# Antibody variants against a Piscirickettsia Xcc1710-like domain-containing protein

Target sequence: MQFSRDIIEQKFFIRSFENNTFKINDQSYETSLLVSHDSLTPWQKTQLSELTEEDFKTLSALEVEVILLGTGAKQHFLPFHQQKILLMKGIGIEAMSTHAACKTYNILVAEGRKVAALLLMQ

Starting Fv, with heavy (HC) and light (LC) chains each numbered sequentially: VH: QVQLQESGPGLVKPSQTLSLTCSFSGFSLSFYLAIVGWIRQPSGKGLEWLAHIYWDDNTNYNPSLKSRLTISKDTSKNQVSLKITSVTAADTAVYFCARITRPFFTFRSWGQGTLVTVSS VL: DIQMTQSTSSLSASVGDRVTITCRASQSIIFGLNWYQQKPGKAVKLLIYWAFILQSGVPSRFSGSGSGTDYTLTISSLQQEDFATYFCQQGRRVPLTFGQGTKLEIK

Predicted starting complex, target first:
């Protein structure tokens, strides 16, 4: 699926997510990713159930207002106890399908919001 | 679990001040993203946002009512209060409080509502 | 200020029907659209937020779609417990505003 080209001039614009491949700017990625306005980092884990307390500690160090959590082809829900460390640092976290997270990320970054997306491949 | 509960006077005479209190649990107004707000609904009518307050005491008010509204919080008691001055029959409604989240303002969890009637 | 319009004030449907409820914003709200359910004597319940994201605990028969100014709530197979009033709400800009509501009545 292709995302709107009207969202332009951001450092990492997610052009598409199809066939387990992200196209970001002019490059393709076949792994889970952690994306922000100024960074793009491969993520080794693919499933929500693999996330550990140390992963949430890593996420809590980001300077963002919200983290978009792409949980794969379908939306899965994150238990509140896993969210708590982020909320105590003033960081929201919202779980959705990975496709939805790509779309939402582009919109919020284009609006100048401080966001990161953890895009899991499933 | 997030829970919110409204309390209010039930009946208020015209020209008086309506005072409402929202007591909540499951989150704290000391958190960076915490926002609590008030919404009302006249009988058989739609929903009208009134005001909300942030963890840092920043506020937003419905401009149509701004001169009559005051929202405040007591973080240690997990309470948010709303005052509406100079009430009329038009202020008769069910009043709800709710937890609000960003980046798009979303009323995530609502109280059950408390009816306030303005009558002579 | 952004005005929200639900052009249909009430509609009737049968259990099992696919139902759509529409909502229009007076200007683009860029997915800043939420849907709520209100039943008599019950707290208002968030169903869908940010146009298409399902709130935890909401049945998957509820879905949202749309963009810009035009948004839709869909119930894919109506159940007895779904009779209620449905409100849209924009969260893009203060003042926060709601549609007038659509009352869903089950035949």
């Amino acid at each position: 699926m292709q995302f709107s080209r009207d969202i332009i001039e951001q450092k990492f614009f997610i052009r598409s997510f199809e066939n387990n491949t992200f196209k970001i700017n002019d490059q393709s990625y076949e792994t889970s990713l952690l994306v922000s306005h100024d960074s793009l980092t491969p993520w080794q884990k693919t499933q929500l159930s693999e996330l550990t307390e140390e992963d949430f500690k890593t996420l809590s160090a980001l300077e963002v207002e919200v983290i978009l959590l792409g949980t794969g082809a379908k939306q899965h829900f994150l238990p509140f106890h896993q969210q708590k460390i982020l909320l105590m640092k003033g960081i929201g976290i919202e779980a959705m399908s990975t496709h939805a997270a790509c779309k939402t990320y582009n919109i919020l970054v284009a609006e100048g919001r401080k966001v990161a997306a953890l895009l899991l491949m499933q | 679990q997030v829970q919110l509960q409204e309390s209010g006077p039930g009946l208020v005479k015209p020209s008086q001040t309506l005072s409402l209190t929202c007591s909540f649990s499951g989150f704290s107004l000391s958190f960076y993203l915490a926002i609590v707000g008030w919404i009302r609904q006249p009988s058989g009518k739609g929903l009208e946002w009134l005001a909300h307050i942030y963890w840092d005491d920043n506020t937003n008010y419905n401009p149509s009512l701004k001169s009559r509204l005051t929202i405040s919080k007591d973080t240690s008691k997990n309470q948010v209060s709303l005052k509406i001055t100079s009430v009329t029959a038009a202020d008769t409604a069910v009043y709800f409080c709710a937890r609000i989240t960003r980046p798009f303002f979303t009323f995530r969890s609502w109280g059950q509502g408390t009816l306030v009637t303005v009558s002579s | 200020d952004i005005q929200m319009t639900q052009s249909t004030s009430s509609l009737s449907a049968s259990v099992g029907d696919r139902v759509t409820i529409t909502c229009r914003a007076s200007q683009s709200i860029i997915f800043g659209l939420n849907w709520y359910q209100q039943k008599p004597g019950k707290a208002v319940k968030l169903l869908i937020y940010w146009a298409f994201i399902l709130q935890s605990g909401v049945p998957s028969r509820f879905s949202g779609s749309g963009s810009g100014t035009d948004y839709t709530l869909t119930i894919s197979s109506l159940q007895q417990e779904d009779f209620a009033t449905y409100f849209c709400q924009q969260g893009r800009r203060v003042p926060l505003t709601f549609g007038q509501g659509t009352k869903l009545e089950i035949k």

Every structure and binding outcome described here is computed rather than measured.

## HC Phe31Tyr

Q: Is HC Phe31Tyr, in CDR-H1, a predicted gain, loss or wash?

A: A loss. The phenylalanine rests against target Met88. The variant cannot be placed reliably on the target, so contacts offer no explanation. The starting design remains the parent sequence.

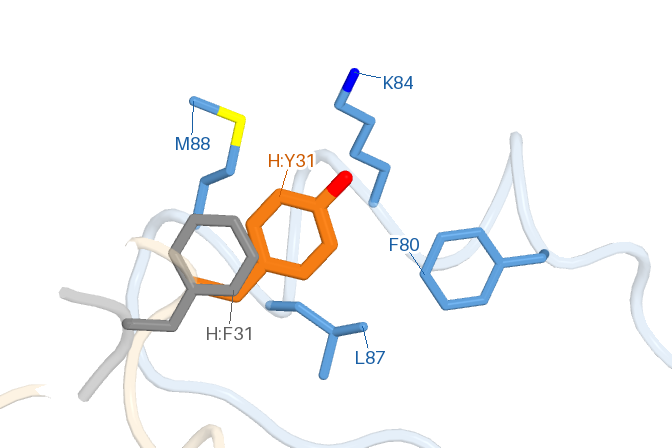
HC Phe31Tyr near target Phe80, Lys84, Leu87 and Met88, with the old side chain gray, the new one orange and target residues blue. Here and below, any dashes link polar atoms that lie close in one sampled model; the text follows the consensus of the predictions, so the two can differ.

## HC Tyr32Lys

Q: What does HC Tyr32Lys, in CDR-H1, do to predicted binding?

A: It strengthens it greatly. Tyrosine touches target Gly90, while lysine lies against both Lys89 and Gly90. A slender, flexible chain may fit this helix end better than a ring. The replacement is kept.

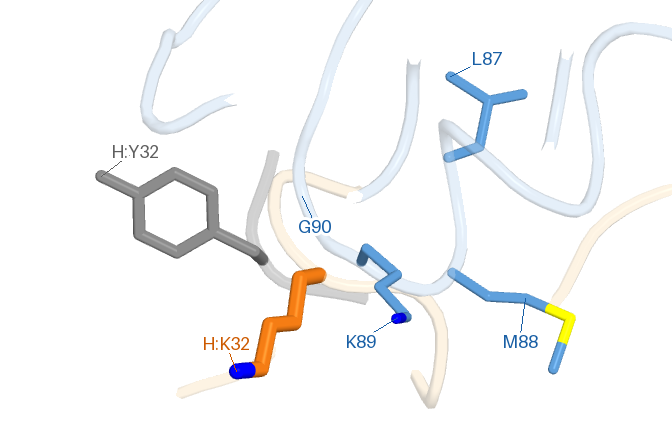
HC Tyr32Lys beside target Leu87, Met88, Lys89 and Gly90.

## HC Lys32Asn

Q: What is the expected binding consequence of HC Lys32Asn?

A: Reduced binding. Asparagine still meets target Gly90 but loses Lys89, perhaps because it is too short. Lysine stays.

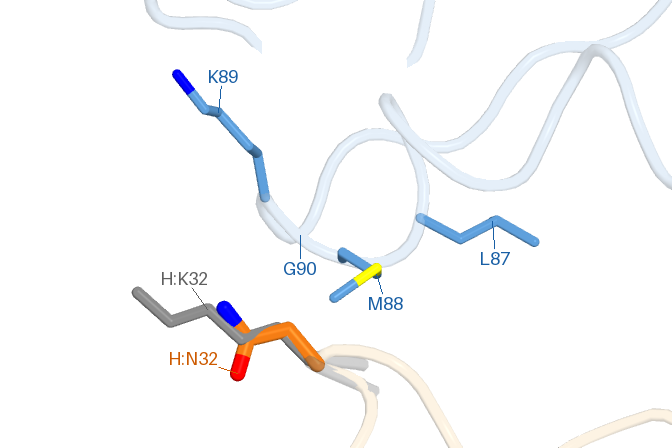
HC Lys32Asn beside target Leu87, Met88, Lys89 and Gly90.

## HC Gly26Lys and HC Phe31Tyr

Q: A quick check on HC Gly26Lys with HC Phe31Tyr, both in CDR-H1: gain, loss or wash?

A: A predicted gain. HC position 26 only grazes target Phe80 either way, while the tyrosine adds target Leu87 to the Met88 contact. HC Val2 gains packing against target Phe80, as does HC Leu33 against Leu87, though HC Lys32 loses target Gly90. Since tyrosine alone fares worse, its value seems to depend on the surrounding loop. Both replacements carry forward.

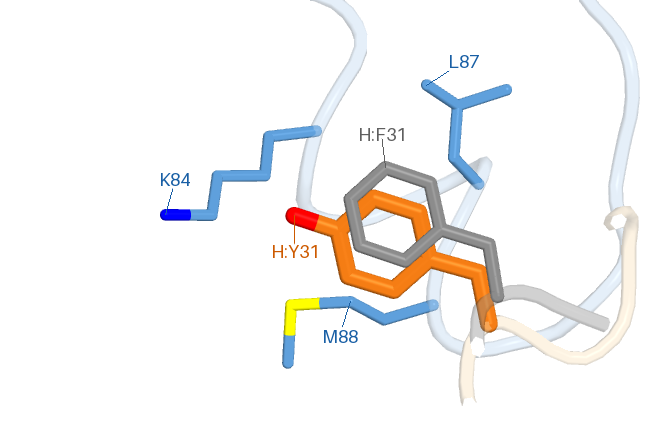
HC Phe31Tyr with target Lys84, Leu87 and Met88.

## HC Lys26Gly and HC Leu33Asn

Q: What do HC Lys26Gly and HC Leu33Asn, in the same loop, do to modelled binding?

A: They strengthen it. The restored glycine brushes target Phe80 and Lys84. Asparagine keeps leucine's contacts with target Leu87 and Gly90, but in this model lacks its Ile91 contact and backbone hydrogen bond to Leu87. HC Lys32 trades packing against target Lys89 for a backbone bond with Met88, and HC Arg99 reaches target Phe80. The loop may be settling more favorably, though neither replacement is isolated. Both enter the parent sequence.

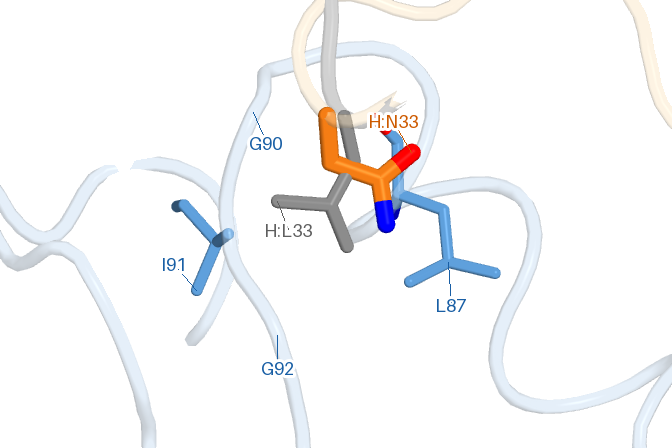
HC Leu33Asn with target Leu87, Gly90, Ile91 and Gly92.

## HC Tyr31Ile and LC Tyr49Gln

Q: How would you summarize the effect of HC Tyr31Ile with the framework replacement LC Tyr49Gln?

A: Reduced predicted binding. Isoleucine keeps target Met88 but loses Leu87. Glutamine still hydrogen-bonds to target Glu94, without the ring's packing. HC Asn33 gains a bond to the backbone of target Gly90, but HC Lys32 loses its bond to Met88. Either replacement could be responsible, and neither is kept.

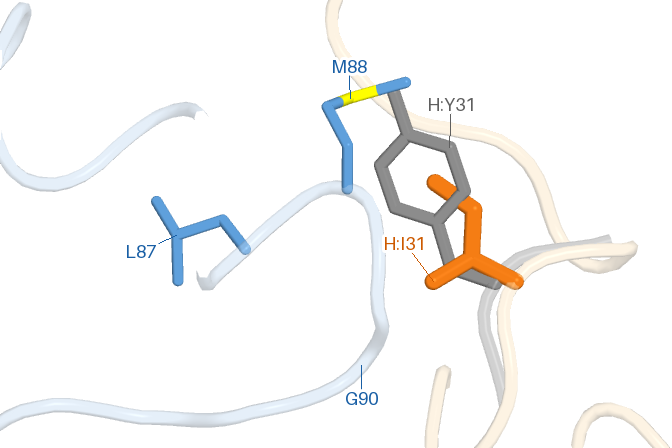
HC Tyr31Ile near target Leu87, Met88 and Gly90, with the old binder overlaid on the new pose.

## HC Tyr31Ala and LC Leu54Arg

Q: Is HC Tyr31Ala, paired with LC Leu54Arg in CDR-L2, a gain, loss or wash?

A: A large predicted loss. Alanine hardly reaches target Leu87 and gives up Met88, and the backbone bond from HC Lys32 disappears. Arginine preserves the backbone bond to target Gln75. Removing the ring is a plausible cause, but the arginine may contribute. The parent sequence stands.

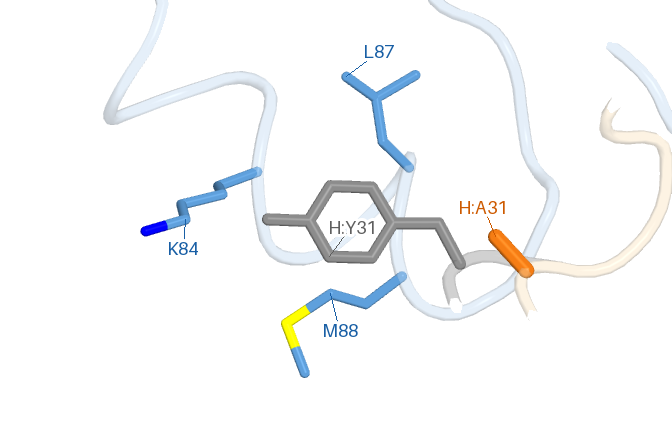
HC Tyr31Ala with target Lys84, Leu87 and Met88.

## HC Arg102Leu

Q: What does HC Arg102Leu, in CDR-H3, do to computed binding?

A: It weakens it sharply. The arginine sits near target Arg113, so removing a like charge might seem helpful. Yet leucine finds no stable partner, and HC Lys32, Arg99 and Pro103 lose contacts with target Met88, Phe80 and Arg113, respectively. The arginine may support the wider pose, and it stays.

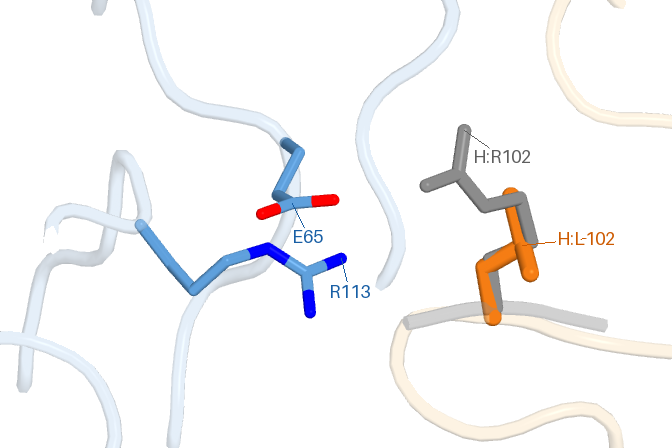
HC Arg102Leu near target Glu65 and Arg113.

## HC Pro103Leu

Q: What is the predicted consequence of HC Pro103Leu, also in CDR-H3?

A: Essentially unaltered binding. Proline lies against target Val66, Leu108 and Arg113, while leucine retains only Val66. The contacts do not explain why this costs so little. Proline is retained.

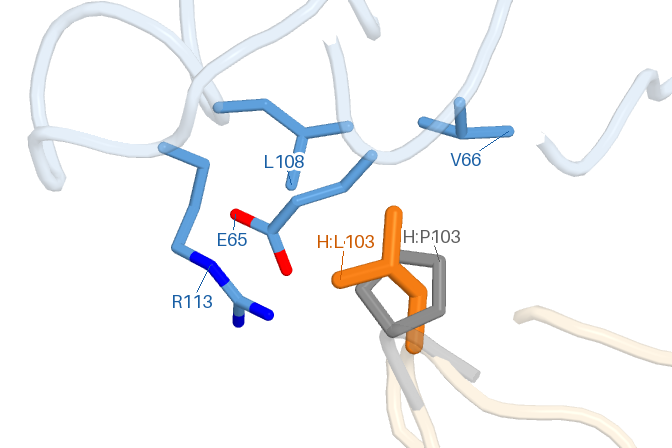
HC Pro103Leu among target Glu65, Val66, Leu108 and Arg113.

## HC Gly26Met and HC Pro103Gln

Q: Gain, loss or wash for HC Gly26Met with HC Pro103Gln?

A: A large computed loss. Methionine, like glycine, only skims target Phe80 and Lys84. Glutamine keeps target Val66 and hydrogen-bonds to Glu65, but loses Leu108 and Arg113. HC Lys32 and Arg99 also lose their contacts. Since leucine is tolerated at HC position 103, polarity there may be the trouble, or the loss of glycine's flexibility in CDR-H1. Both replacements are dropped.

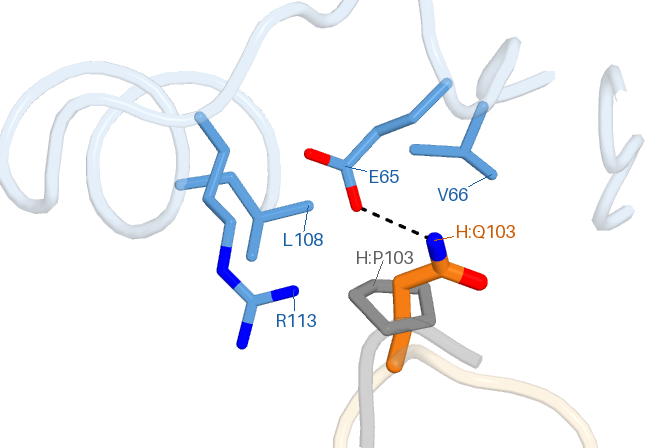
HC Pro103Gln among target Glu65, Val66, Leu108 and Arg113.

## HC Lys32Ala

Q: What does HC Lys32Ala do to predicted binding?

A: It weakens it. The backbone bond to target Met88 gives way to glancing contacts along Leu87 to Gly90, and HC Asn33 and Arg99 lose packing. Alanine has the same backbone groups, so lysine's side chain probably helps position the loop. Lysine remains.

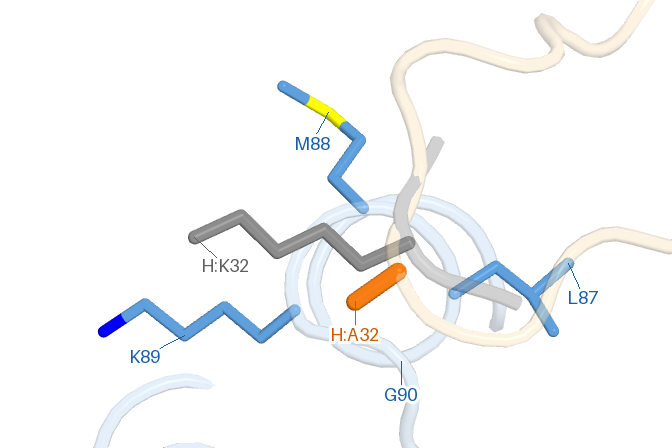
HC Lys32Ala beside target Leu87, Met88, Lys89 and Gly90.

## LC Leu54Ile

Q: In brief, what does LC Leu54Ile mean for binding?

A: Little predicted change. Both residues hydrogen-bond to target Gln75 through the backbone, which a swap between similar side chains would be unlikely to disturb. The parent sequence keeps leucine.

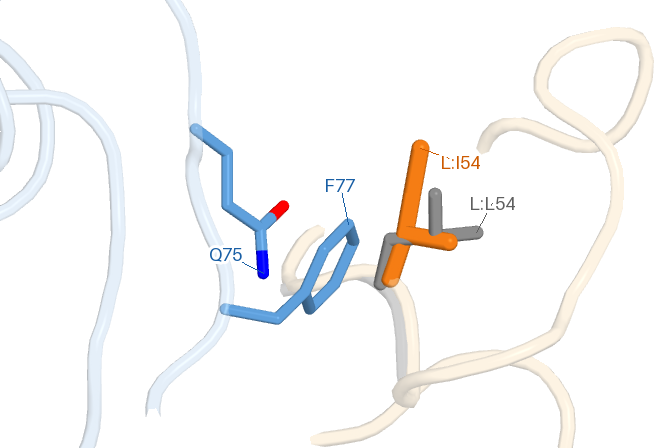
LC Leu54Ile near target Gln75 and Phe77.

## LC Phe31Ile

Q: A quick check on LC Phe31Ile, in CDR-L1: gain, loss or wash?

A: A predicted gain. Phenylalanine leans on target Lys103 and Ile107, whereas isoleucine meets only Ile107. No new contact explains the improvement, though a compact hydrophobic group may sit more comfortably on this helix. The variant becomes the parent sequence.

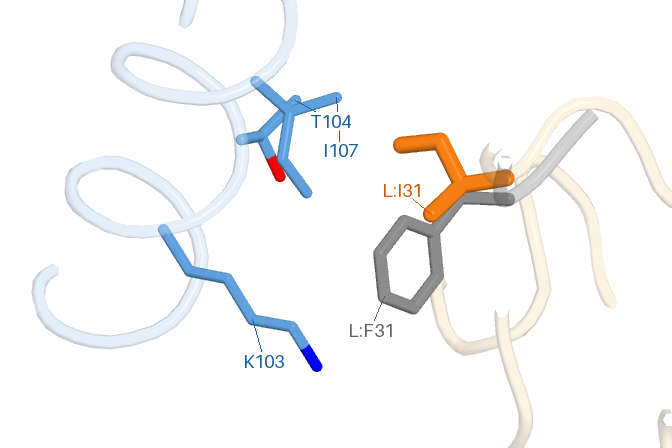
LC Phe31Ile with target Lys103, Thr104 and Ile107.

## HC Tyr31Trp and LC Leu54Ile

Q: What do HC Tyr31Trp and LC Leu54Ile do together?

A: Nothing notable; modelled binding holds steady. Tryptophan keeps target Leu87 and Met88 and extends to Phe80 and Lys84. Isoleucine keeps the bond to target Gln75 but lacks leucine's Phe77 contact, and HC Pro103 loses target Leu108. The larger ring appears tolerated, with no net benefit from the pair. Neither is adopted.

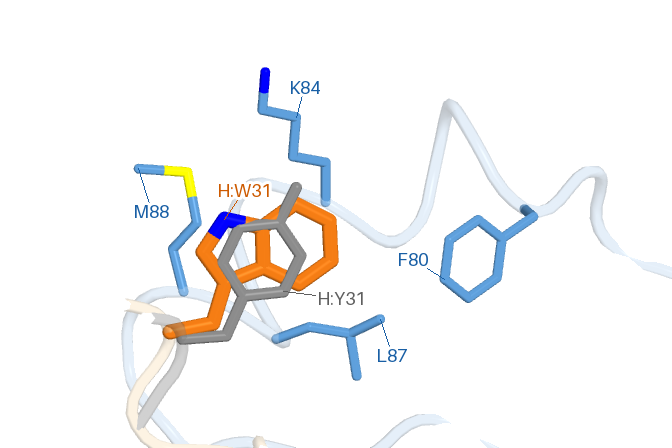
HC Tyr31Trp with target Phe80, Lys84, Leu87 and Met88.

## HC Tyr31Ile and LC Tyr49Arg

Q: What is the expected consequence of HC Tyr31Ile with LC Tyr49Arg?

A: Reduced binding. At target Glu94, arginine forms a salt bridge in place of tyrosine's hydrogen bond and packing. Isoleucine again loses target Leu87, while HC Lys32 loses its backbone bond and HC Asn33 its packing. The recurring pattern suggests a disturbed CDR-H1, although isoleucine is not tested alone. The parent sequence is unchanged.

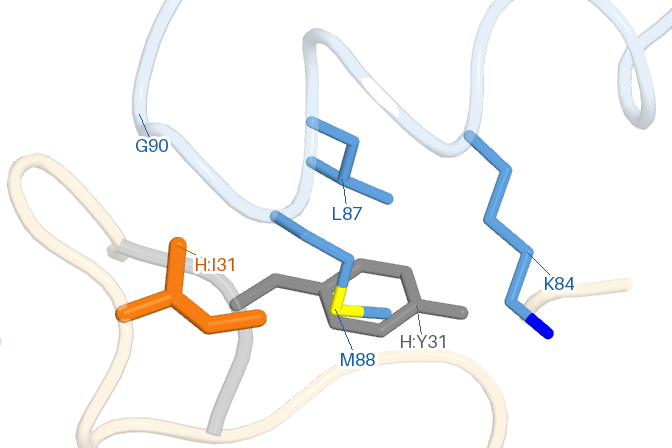
HC Tyr31Ile near target Lys84, Leu87, Met88 and Gly90.

## HC Ser30Lys and LC Tyr49Leu

Q: Is HC Ser30Lys, in CDR-H1, combined with LC Tyr49Leu a gain, loss or wash?

A: A predicted wash. Serine only grazes target Met88, and lysine makes no lasting contact. Leucine gives up the hydrogen bond and most contact with target Glu94, so these seem dispensable, unless the replacements offset each other. Neither carries forward.

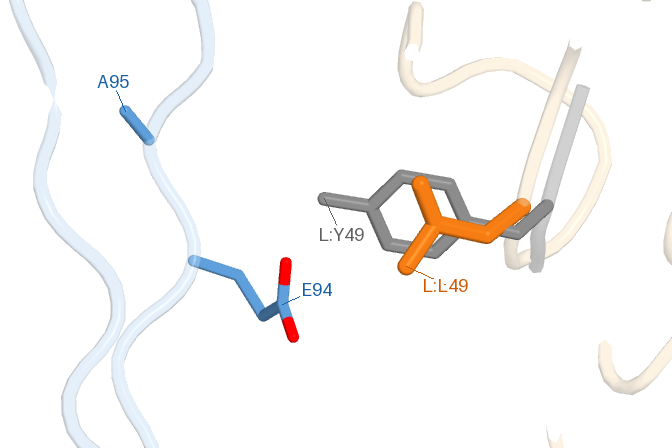
LC Tyr49Leu near target Glu94 and Ala95.

## HC Phe31Tyr, Tyr32Lys and Leu33Asn with LC Phe31Ile

The best design overall carries these replacements and is predicted to bind far better than the start.

Its sequence: VH: QVQLQESGPGLVKPSQTLSLTCSFSGFSLSYKNAIVGWIRQPSGKGLEWLAHIYWDDNTNYNPSLKSRLTISKDTSKNQVSLKITSVTAADTAVYFCARITRPFFTFRSWGQGTLVTVSS VL: DIQMTQSTSSLSASVGDRVTITCRASQSIIIGLNWYQQKPGKAVKLLIYWAFILQSGVPSRFSGSGSGTDYTLTISSLQQEDFATYFCQQGRRVPLTFGQGTKLEIK

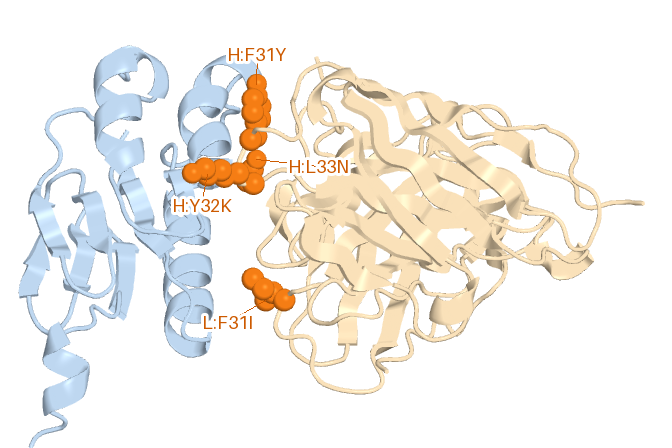
The whole final complex, with the target pale blue, the binder pale orange and side chains that differ from the start as orange spheres.

## What this target wants from a binder

Along target Leu87 to Gly90, the predictions favor an aromatic residue at HC 31, lysine at HC 32 and asparagine at HC 33, which together provide packing and backbone hydrogen bonds. Tyrosine or tryptophan suits HC 31 in that setting.

Near target Val66, Leu108 and Arg113, they favor HC Arg102 followed by nonpolar proline or leucine. Against target Ile107, they prefer isoleucine to phenylalanine at LC 31. LC 49 and LC 54 appear to accept hydrophobic alternatives.

The modelled interface also includes HC Phe104 against target Leu108, LC Trp50 against target Leu68, Glu94 and Thr104, and salt bridges from HC Arg108 to target Glu94 and LC Arg92 to target Glu111. No variant tests these binder positions.

The predictions argue against tyrosine or short side chains at HC 32, and against leucine at HC 102. Less firmly, because the evidence comes from paired replacements, they disfavor isoleucine or alanine at HC 31 and glutamine at HC 103. Variants that gain a hydrogen bond or salt bridge while losing the backbone bond to target Met88 are consistently predicted to bind less well.